User: The target is the nucleotidyltransferase domain protein from Coriobacteriia, with the sequence MGDTVVSLAQLEDELKRLVGKYHAQAAYLFGSYARSEAHPDSDLDVLIVGGPDFHAPNVFAIAEELHLRFQKPVDVYEIREIERESLFYGSVMRDRLRVAWSKTTPTASPPSGAWDLSSSLMCENTG
The binder is an 80-residue minibinder that starts as QPPPPPPPPPPIPAGPSSLEDIYAYLDARYEESLKIYRERRRLMEAQGPSAEEERRAERRFKRRLRRPFLAMRRRARRAQ

A model of the two together, with the target as the first chain:
């Protein structure tokens, strides 16, 4: 285990890479790192917003890569894994700090089918 | 009473045909593991847990699955 606290810049750099590698949409810190209360013994707590191309079991691959890079205990959750009615969900949403996101801006129109996040939220027909 | 430990993930079926098929299998098995865990947790008496207690329970569950799922993923990738 390392005897230091991982810097926010290091976490941003690595999480931007992992968001791209695993086809996630965003990564957030939560817990003590997000609250600037981390100690050398603190776990890294990461929330992933996965989206349509993300395979949920890859939270474990992300955790492994972060653990190997920073020598810290790491817990990674994908947002749909956390029950929305839970106290844990509320705590995570209040504390979260966005540190990485993947943005693809279409130059003309979305790919075939309007499945981007905004179209999905507008109750698009399944046709 | 503490919730029972989650079941281990099922083994990868012999001879998956493509990497996409393997990921679909892993996705389905992971979703099933989550469903079983959440049903077992709800069946425990009303715990009234704090957010931190819920976080600890989620951590224990996820950490018990981590090694088996990484091993399955590695074996599946080598078979491709």
């Amino acid at each position: 285990m390392g005897d230091t606290v991982v810097s926010l810049a290091q976490l941003e750099d690595e999480l931007k890479r992992l968001v791209g590698k695993y086809h996630a949409q965003a990564a957030y810190l939560f817990g003590s790192y997000a609250r600037s209360e981390a100690h050398p013994d603190s776990d890294l707590d990461v929330l992933i917003v996965g989206g349509p191309d993300f395979h949920a079991p890859n939270v474990f691959a992300i955790a492994e890569e972060l653990h190997l890079r920073f020598q810290k205990p790491v817990d990674v959750y994908e947002i749909r894994e956390i029950e929305r009615e839970s106290l844990f969900y509320g705590s995570v949403m209040r504390d979260r700090l966005r540190v990485a996101w993947s943005k693809t801006t279409p130059t003309a129109s979305p790919p075939s089918g309007a499945w981007d996040l905004s179209s999905s939220l507008m109750c698009e027909n399944t046709g | 009473q503490p919730p029972p430990p989650p079941p281990p993930p099922p083994p990868i079926p012999a001879g998956p045909s493509s990497l996409e098929d393997i990921y679909a299998y892993l996705d389905a098995r992971y979703e099933e593991s989550l469903k079983i865990y959440r049903e077992r947790r709800r069946l425990m008496e009303a715990q009234g847990p704090s957010a931190e207690e819920e976080r600890r329970a989620e951590r224990r569950f996820k950490r018990r699955l981590r090694r088996p799922f990484l091993a399955m993923r590695r074996r599946a990738r080598r078979a491709q």
Everything said here about structure or binding is a model's prediction, not a laboratory result.
Take Tyr30→His first. Tyr30 sits in the binder's first helix, and the model gives no reliable placement for it on the target. What is the expected affinity change?

Advisor: A decrease, by prediction, so Tyr30 stays. The new histidine has no dependable placement either, so the contacts can't say why. Histidine is smaller and more polar than tyrosine, which may matter if this position faces a greasy surface.

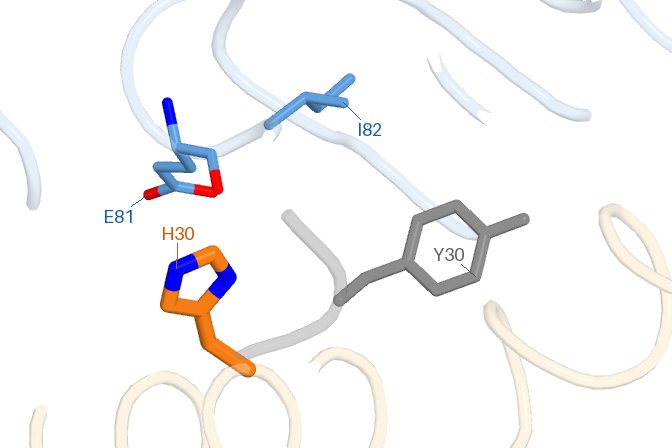
Tyr30→His on the binder, with the old side chain in gray, the new one in orange, and target residues Glu81 and Ile82 in blue. The close-ups each come from a single predicted structure, whose polar contacts are dashed; the text counts only contacts that most of the models share.

User: Now Tyr30→Val, at the same position and from the same starting sequence, where the tyrosine's contacts are still unresolved. Is this variant predicted to be worse at binding than the parent sequence?

Advisor: Yes, worse, and the parent sequence is again unchanged. Valine's contacts are unresolved too. It is greasy but small and has no ring, so the loss of tyrosine's size is a possible reason, though only an inference.

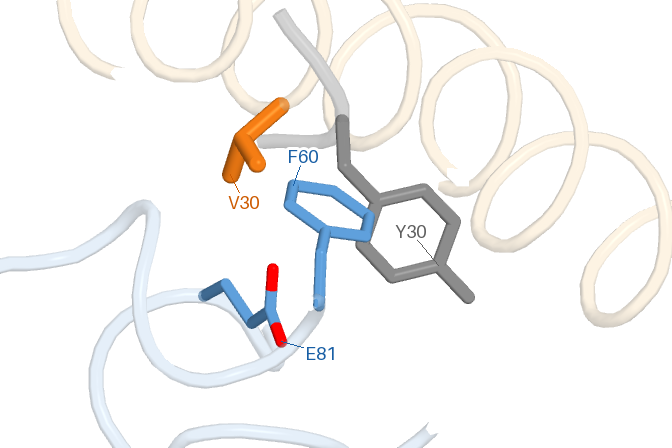
Tyr30→Val on the binder, shown with target residues Phe60 and Glu81.

User: Next is a pair in the second helix, Arg55→Lys plus Arg74→Met. Neither arginine has a trustworthy position against the target beforehand. Does the pair do anything to predicted binding at all?

Advisor: Yes, it strengthens it, and by a large margin in the model. Both replacements are carried forward into a new parent sequence. Lys55 now forms a salt bridge with the target's Asp45 and lies against Phe88, while Met74 has no lasting contact. Opposite charges plausibly help at position 55, but the two changes came together, so neither can be given the credit.

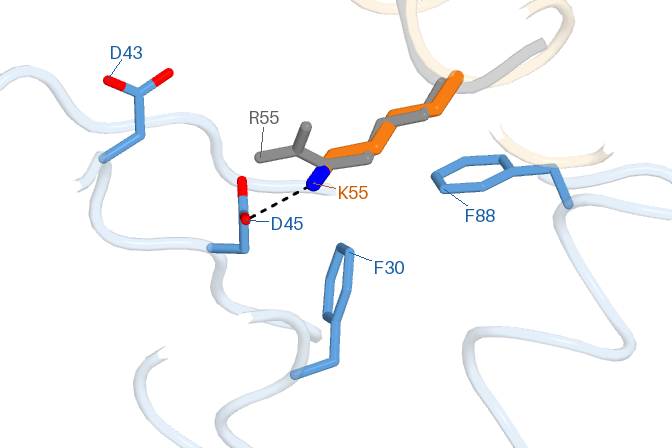
Arg55→Lys on the binder, shown with target residues Phe30, Asp43, Asp45 and Phe88.

User: On that new parent, consider Gln47→Asn plus Arg66→Ala. Gln47 is in the loop between the helices and has no lasting contact. Arg66, in the second helix, rests on the target's Phe60 and Ala63, hydrogen-bonds to the backbone of Ala63 and Val74, and pairs with Glu64. Relative to the parent sequence, is this a tighter or a looser binder?

Advisor: Looser, by a wide margin in the prediction, so both original residues stay. The model no longer finds a dependable pose for either new residue. Alanine has neither the charge nor the length to replace what Arg66 was doing, which is a likely reason, but this pair alone doesn't separate the two changes.

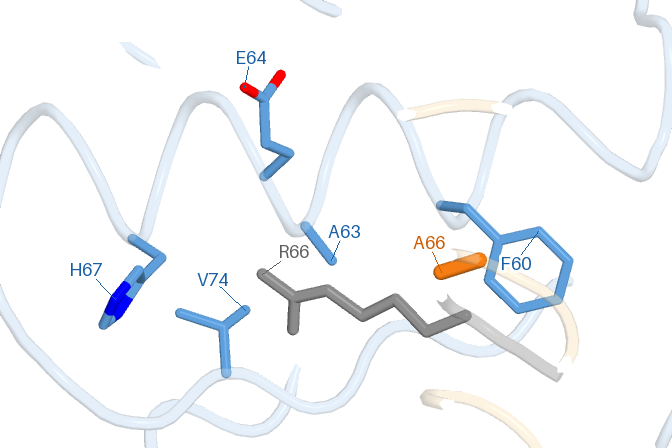
Arg66→Ala on the binder, shown with target residues Phe60, Ala63, Glu64, His67 and Val74.

User: Then Arg73→Leu, near the end of the second helix. The arginine only grazes the target's Tyr22, Asn58 and Ala61. Does this variant weaken or strengthen the predicted association with the target?

Advisor: It strengthens it, again by a large predicted margin, and Leu73 joins the parent sequence. The leucine settles against the target's Pro57, and the binder's Tyr23 gains a hydrogen bond to Asn58. Phe69 loses its contact with Pro57, and Leu70 its contact with Phe60. A greasy side chain probably suits proline better than a charged one does.

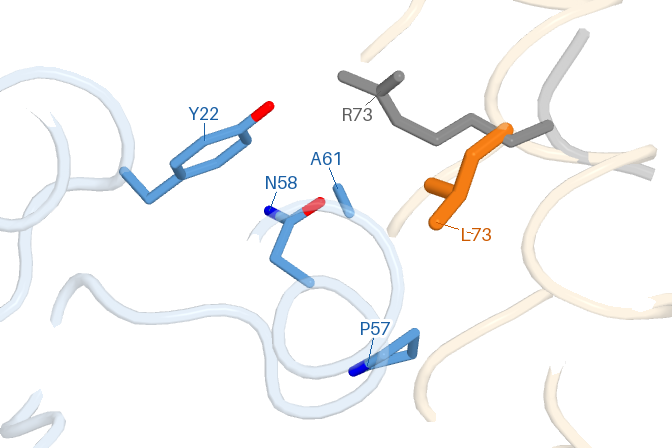
Arg73→Leu on the binder, shown with target residues Tyr22, Pro57, Asn58 and Ala61.

User: With Leu73 in place, try Tyr30→His plus Leu65→Met. Tyr30 now has a clear position: it lies against the target's Ala56, Pro57, Phe60 and Glu81, with a hydrogen bond to Glu81. Leu65, in the second helix, packs against Phe60. How would you characterise the impact on the modelled bound state?

Advisor: It is destabilised, so the parent sequence stands. His30 keeps the hydrogen bond and most of the packing but loses Ala56. Met65 still rests on Phe60. Elsewhere, the binder's Arg59 leaves Asp75. The smaller ring may fill the pocket less well, but the pair doesn't show which replacement does the harm.

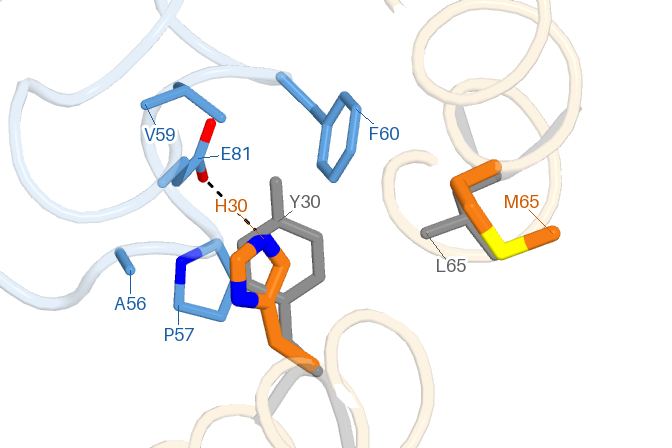
Tyr30→His plus Leu65→Met on the binder, shown with target residues Ala56, Pro57, Val59, Phe60 and Glu81.

User: What is the expected affinity change for Leu70→Phe plus Leu73→Trp? Both leucines are in the second helix, Leu70 against the target's Glu64 and Leu73 against Pro57.

Advisor: A large decrease is predicted, and both leucines remain. Neither new aromatic residue has a reliable placement. Their extra bulk may not fit here, but the two are never tested apart.

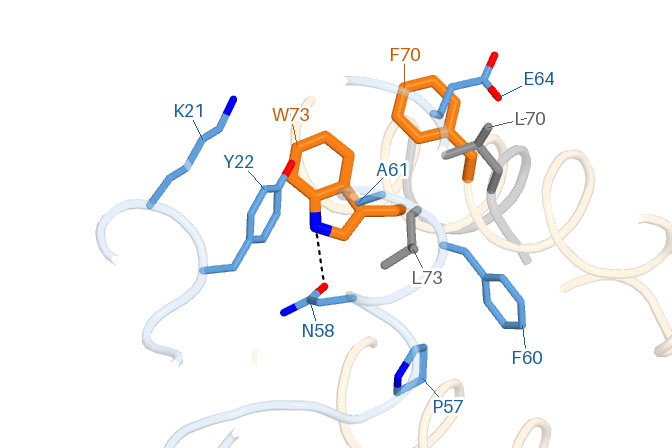
Leu70→Phe plus Leu73→Trp on the binder, shown with target residues Lys21, Tyr22, Pro57, Asn58, Phe60, Ala61 and Glu64.

User: Tyr30→His by itself, on the current parent sequence, would replace a tyrosine that touches Ala56, Pro57, Phe60 and Glu81 and hydrogen-bonds to Glu81. Is it predicted to bind worse than the parent?

Advisor: Yes, much worse, so Tyr30 stays. The confident placement is gone. This isolates the histidine as harmful in the model, and the likely reason is still its smaller, more polar ring against a mostly greasy patch.

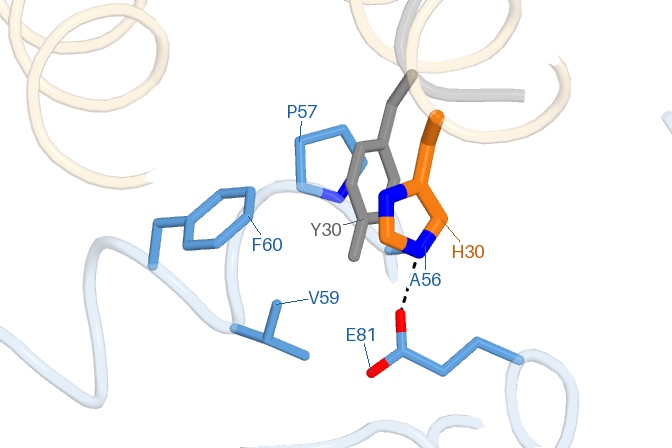
Tyr30→His on the binder, shown with target residues Ala56, Pro57, Val59, Phe60 and Glu81.

User: Does Glu54→Gln plus Phe61→His do anything to predicted binding? Both positions are in the second helix. Glu54 hydrogen-bonds to the backbone of the target's Leu87 and Phe88 and packs against Leu87, while Phe61 has no lasting contact.

Advisor: Yes, it weakens it considerably, so neither replacement is kept. Gln54 holds the backbone of Phe88 but not that of Leu87, and His61 touches nothing steadily. New contacts form elsewhere, including a salt bridge from the binder's Arg41 to Glu83, yet they don't rescue the prediction. The pair leaves each share open.

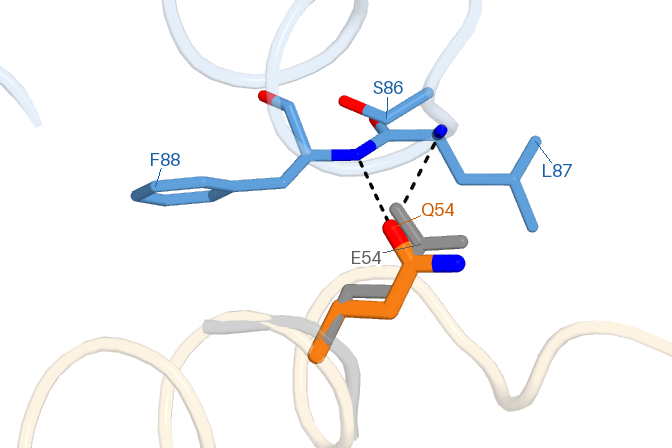
Glu54→Gln on the binder, from the variant that also carries Phe61→His, shown with target residues Ser86, Leu87 and Phe88.

User: Now Glu54→Gln alone, replacing the same glutamate with its hydrogen bonds to the Leu87 and Phe88 backbone. Is it a tighter or a looser binder than the parent sequence?

Advisor: Looser, according to the model, and Glu54 is retained. Gln54 packs on Phe88 but makes neither backbone hydrogen bond, even though Arg41 again pairs with Glu83. A neutral amide is probably a weaker hydrogen-bonding partner here than a charged carboxylate.

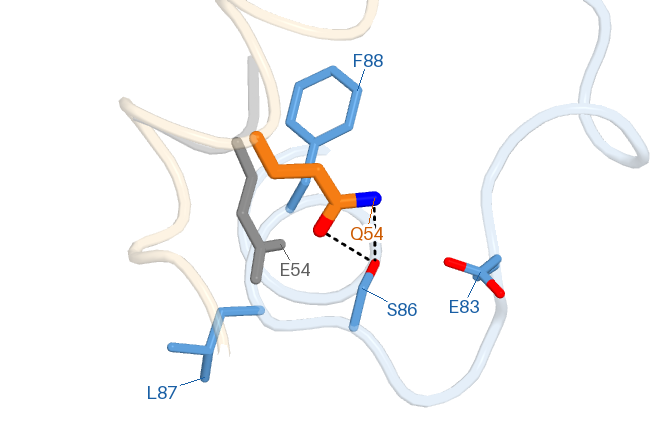
Glu54→Gln on the binder, shown with target residues Glu83, Ser86, Leu87 and Phe88.

User: Consider Tyr23→Gln plus Tyr30→His, both in the first helix. Tyr23 lies against the target's His55 and Asn58 and hydrogen-bonds to Asn58. Tyr30 has the contacts described before. Does the pair weaken or strengthen the predicted association?

Advisor: It weakens it greatly, and both tyrosines stay. Neither new residue has a dependable position. Tyr30→His is already very damaging alone, so this result can't show how much Tyr23 matters.

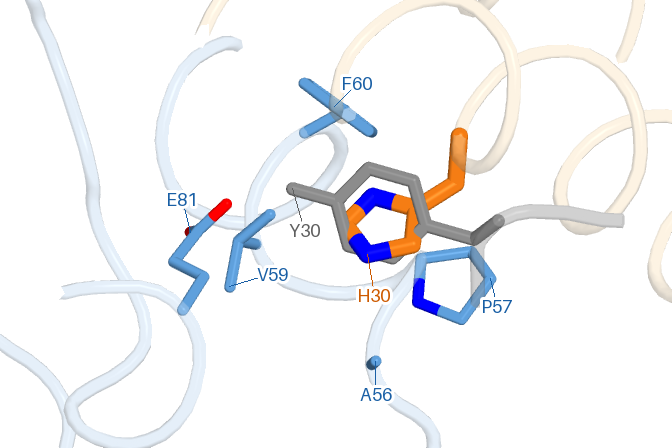
Tyr30→His on the binder, from the variant that also carries Tyr23→Gln, shown with target residues Ala56, Pro57, Val59, Phe60 and Glu81.

User: Arg38→Asn is next, in the first helix. The arginine hydrogen-bonds to the backbone of the target's Glu81 and packs against Glu83. What happens to the modelled bound state?

Advisor: It is essentially unaltered, and the parent sequence is kept. Asn38 still touches Glu83 but loses the backbone hydrogen bond. The binder's Arg41 now pairs with Glu83 and Arg59 with Asp45, so neighbouring positive charges may make up the loss.

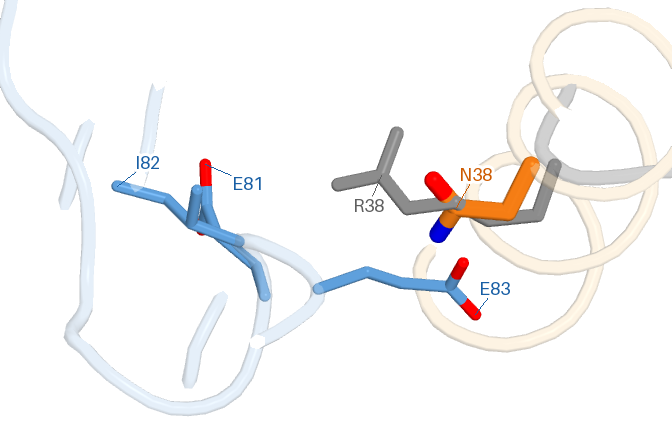
Arg38→Asn on the binder, shown with target residues Glu81, Ile82 and Glu83.

User: What is the expected affinity change for Glu58→Met? Glu58 is in the second helix and packs against the target's Phe88.

Advisor: None to speak of, so the parent sequence doesn't change. Met58 reaches Tyr77 and Glu81 as well as Phe88, as a greasy side chain might. But the binder's Glu54 loses its hydrogen bonds to the Leu87 and Phe88 backbone, so gain and loss may cancel.

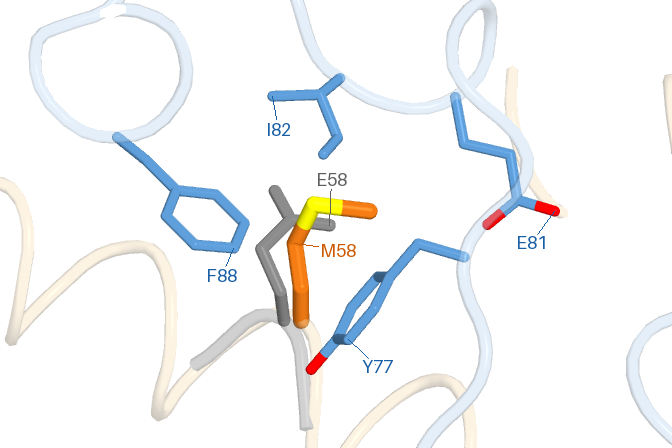
Glu58→Met on the binder, shown with target residues Tyr77, Glu81, Ile82 and Phe88.

User: Leu34→Ile changes a first-helix leucine that packs against the target's Glu81. Is this variant predicted to be worse than the parent sequence?

Advisor: No, they're comparable, and Leu34 stays. Ile34 makes only a glancing contact with Glu81. The original contact was probably worth little, since it set a greasy side chain against a charged one.

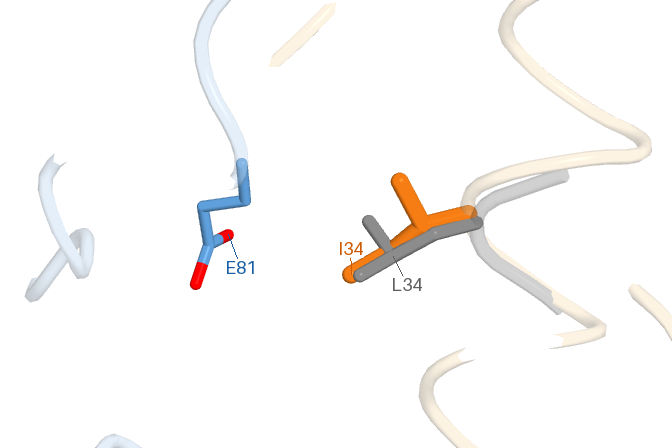
Leu34→Ile on the binder, shown with target residue Glu81.

User: Does Tyr30→Phe plus Glu54→Gln do anything to predicted binding? Tyr30 packs on Ala56, Pro57, Phe60 and Glu81 and hydrogen-bonds to Glu81; Glu54 holds the backbone of Leu87 and Phe88.

Advisor: Yes, it weakens it, so neither is adopted. Phe30 keeps all the packing but has no hydroxyl, and the bond to Glu81 is gone. Gln54 keeps both backbone hydrogen bonds this time. Since Glu54→Gln is harmful alone, the cost of Phe30 remains uncertain.

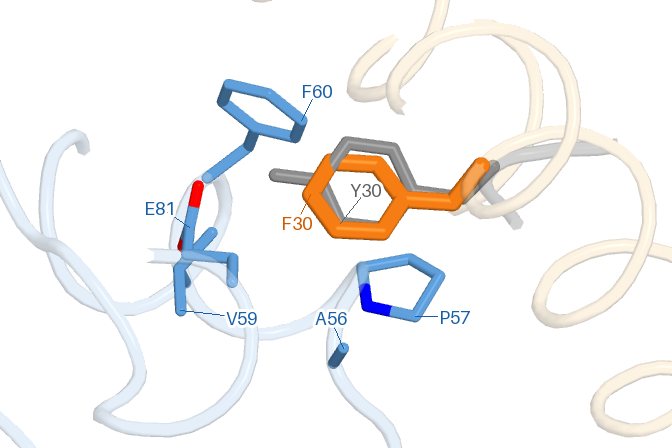
Tyr30→Phe on the binder, from the variant that also carries Glu54→Gln, shown with target residues Ala56, Pro57, Val59, Phe60 and Glu81.

User: Back to position 34 with Leu34→Tyr, where the leucine packs against Glu81. Tighter or looser than the parent sequence?

Advisor: Neither; predicted affinity matches the parent, which is kept. Tyr34 packs on Glu81 and adds a hydrogen bond to it, yet the model sees no net benefit. This contact seems to count for little.

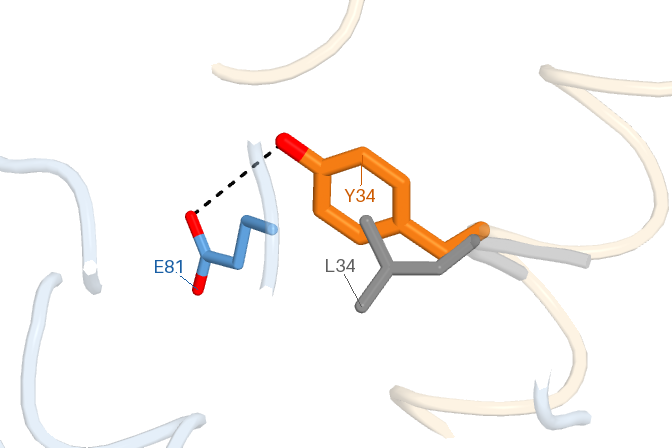
Leu34→Tyr on the binder, shown with target residue Glu81.

User: Arg38→Asn plus Arg66→Ala would remove two arginines. Arg38 holds the Glu81 backbone and touches Glu83; Arg66 packs on Phe60 and Ala63, pairs with Glu64 and hydrogen-bonds to the Val74 backbone. Does this weaken or strengthen the predicted association?

Advisor: It weakens it severely, and both arginines stay. Neither new residue is placed with confidence. Arg38→Asn is neutral alone, so the damage points to Arg66→Ala, probably through the lost charge and reach.

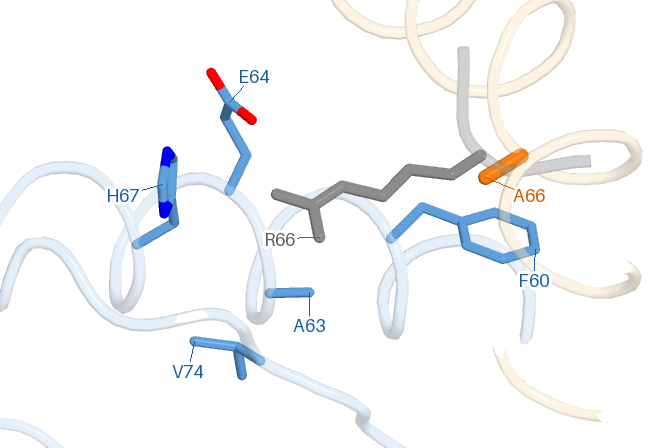
Arg66→Ala on the binder, from the variant that also carries Arg38→Asn, shown with target residues Phe60, Ala63, Glu64, His67 and Val74.

User: And Ser50→Ile, in the loop between the helices, where the serine just brushes the target's Leu87? How does the modelled bound state respond?

Advisor: It is strongly destabilised, so Ser50 stays. Ile50 brushes Leu87 much as the serine did, and the binder's Phe69 and Leu73 even gain contacts with Pro57 and Asn58. The contacts don't explain this result.

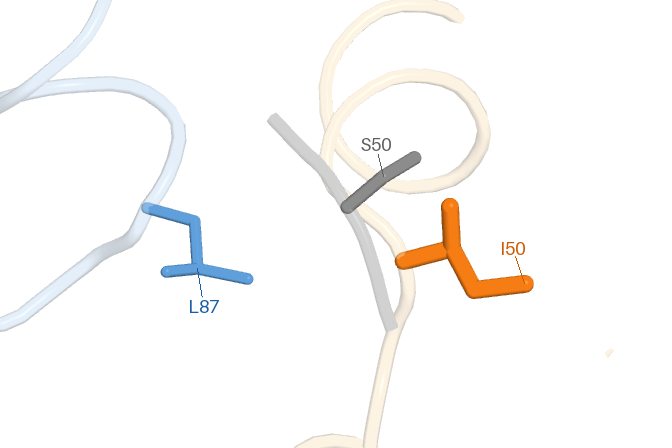
Ser50→Ile on the binder, shown with target residue Leu87.

User: Which sequence is best overall, and what does this target want from a binder?

Advisor: The best is the parent sequence with Arg55→Lys, Arg74→Met and Arg73→Leu, predicted to bind far better than the start: QPPPPPPPPPPIPAGPSSLEDIYAYLDARYEESLKIYRERRRLMEAQGPSAEEEKRAERRFKRRLRRPFLAMLMRARRAQ

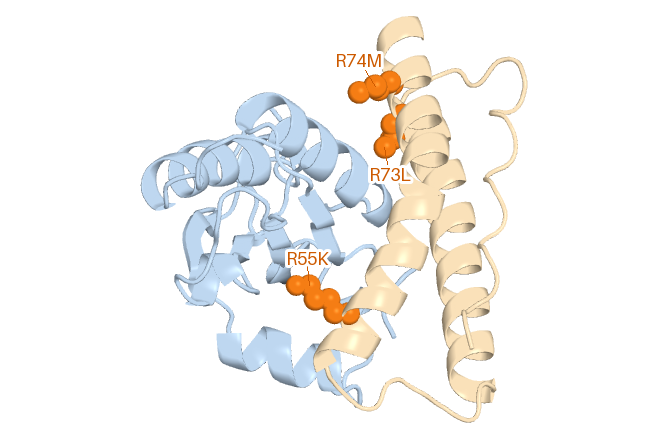
The whole final complex, with the target in pale blue, the binder in pale orange, and the side chains that differ from the start as orange spheres.

The predictions favor two helices that combine greasy contacts with well-placed charge. In the first, position 30 wants tyrosine, against Ala56, Pro57, Phe60 and Glu81: histidine and valine both score worse, and phenylalanine is untested alone. In the second, position 66 wants a long, positive side chain near Glu64, and position 54 wants glutamate facing the Leu87 and Phe88 backbone. Position 73 favors leucine over arginine beside Pro57. Lys55, Arg59, Lys62 and Arg63 all pair with the target's acidic residues, which makes positive charge there sensible, though only position 55 was varied, and never alone.

Positions 34, 38 and 58 tolerate the replacements tried, so they offer room for other needs. What to avoid is trimming Arg66, neutralising Glu54, or putting isoleucine at position 50. Large aromatics at 70 and 73 together also look unwise, though which one is at fault remains open.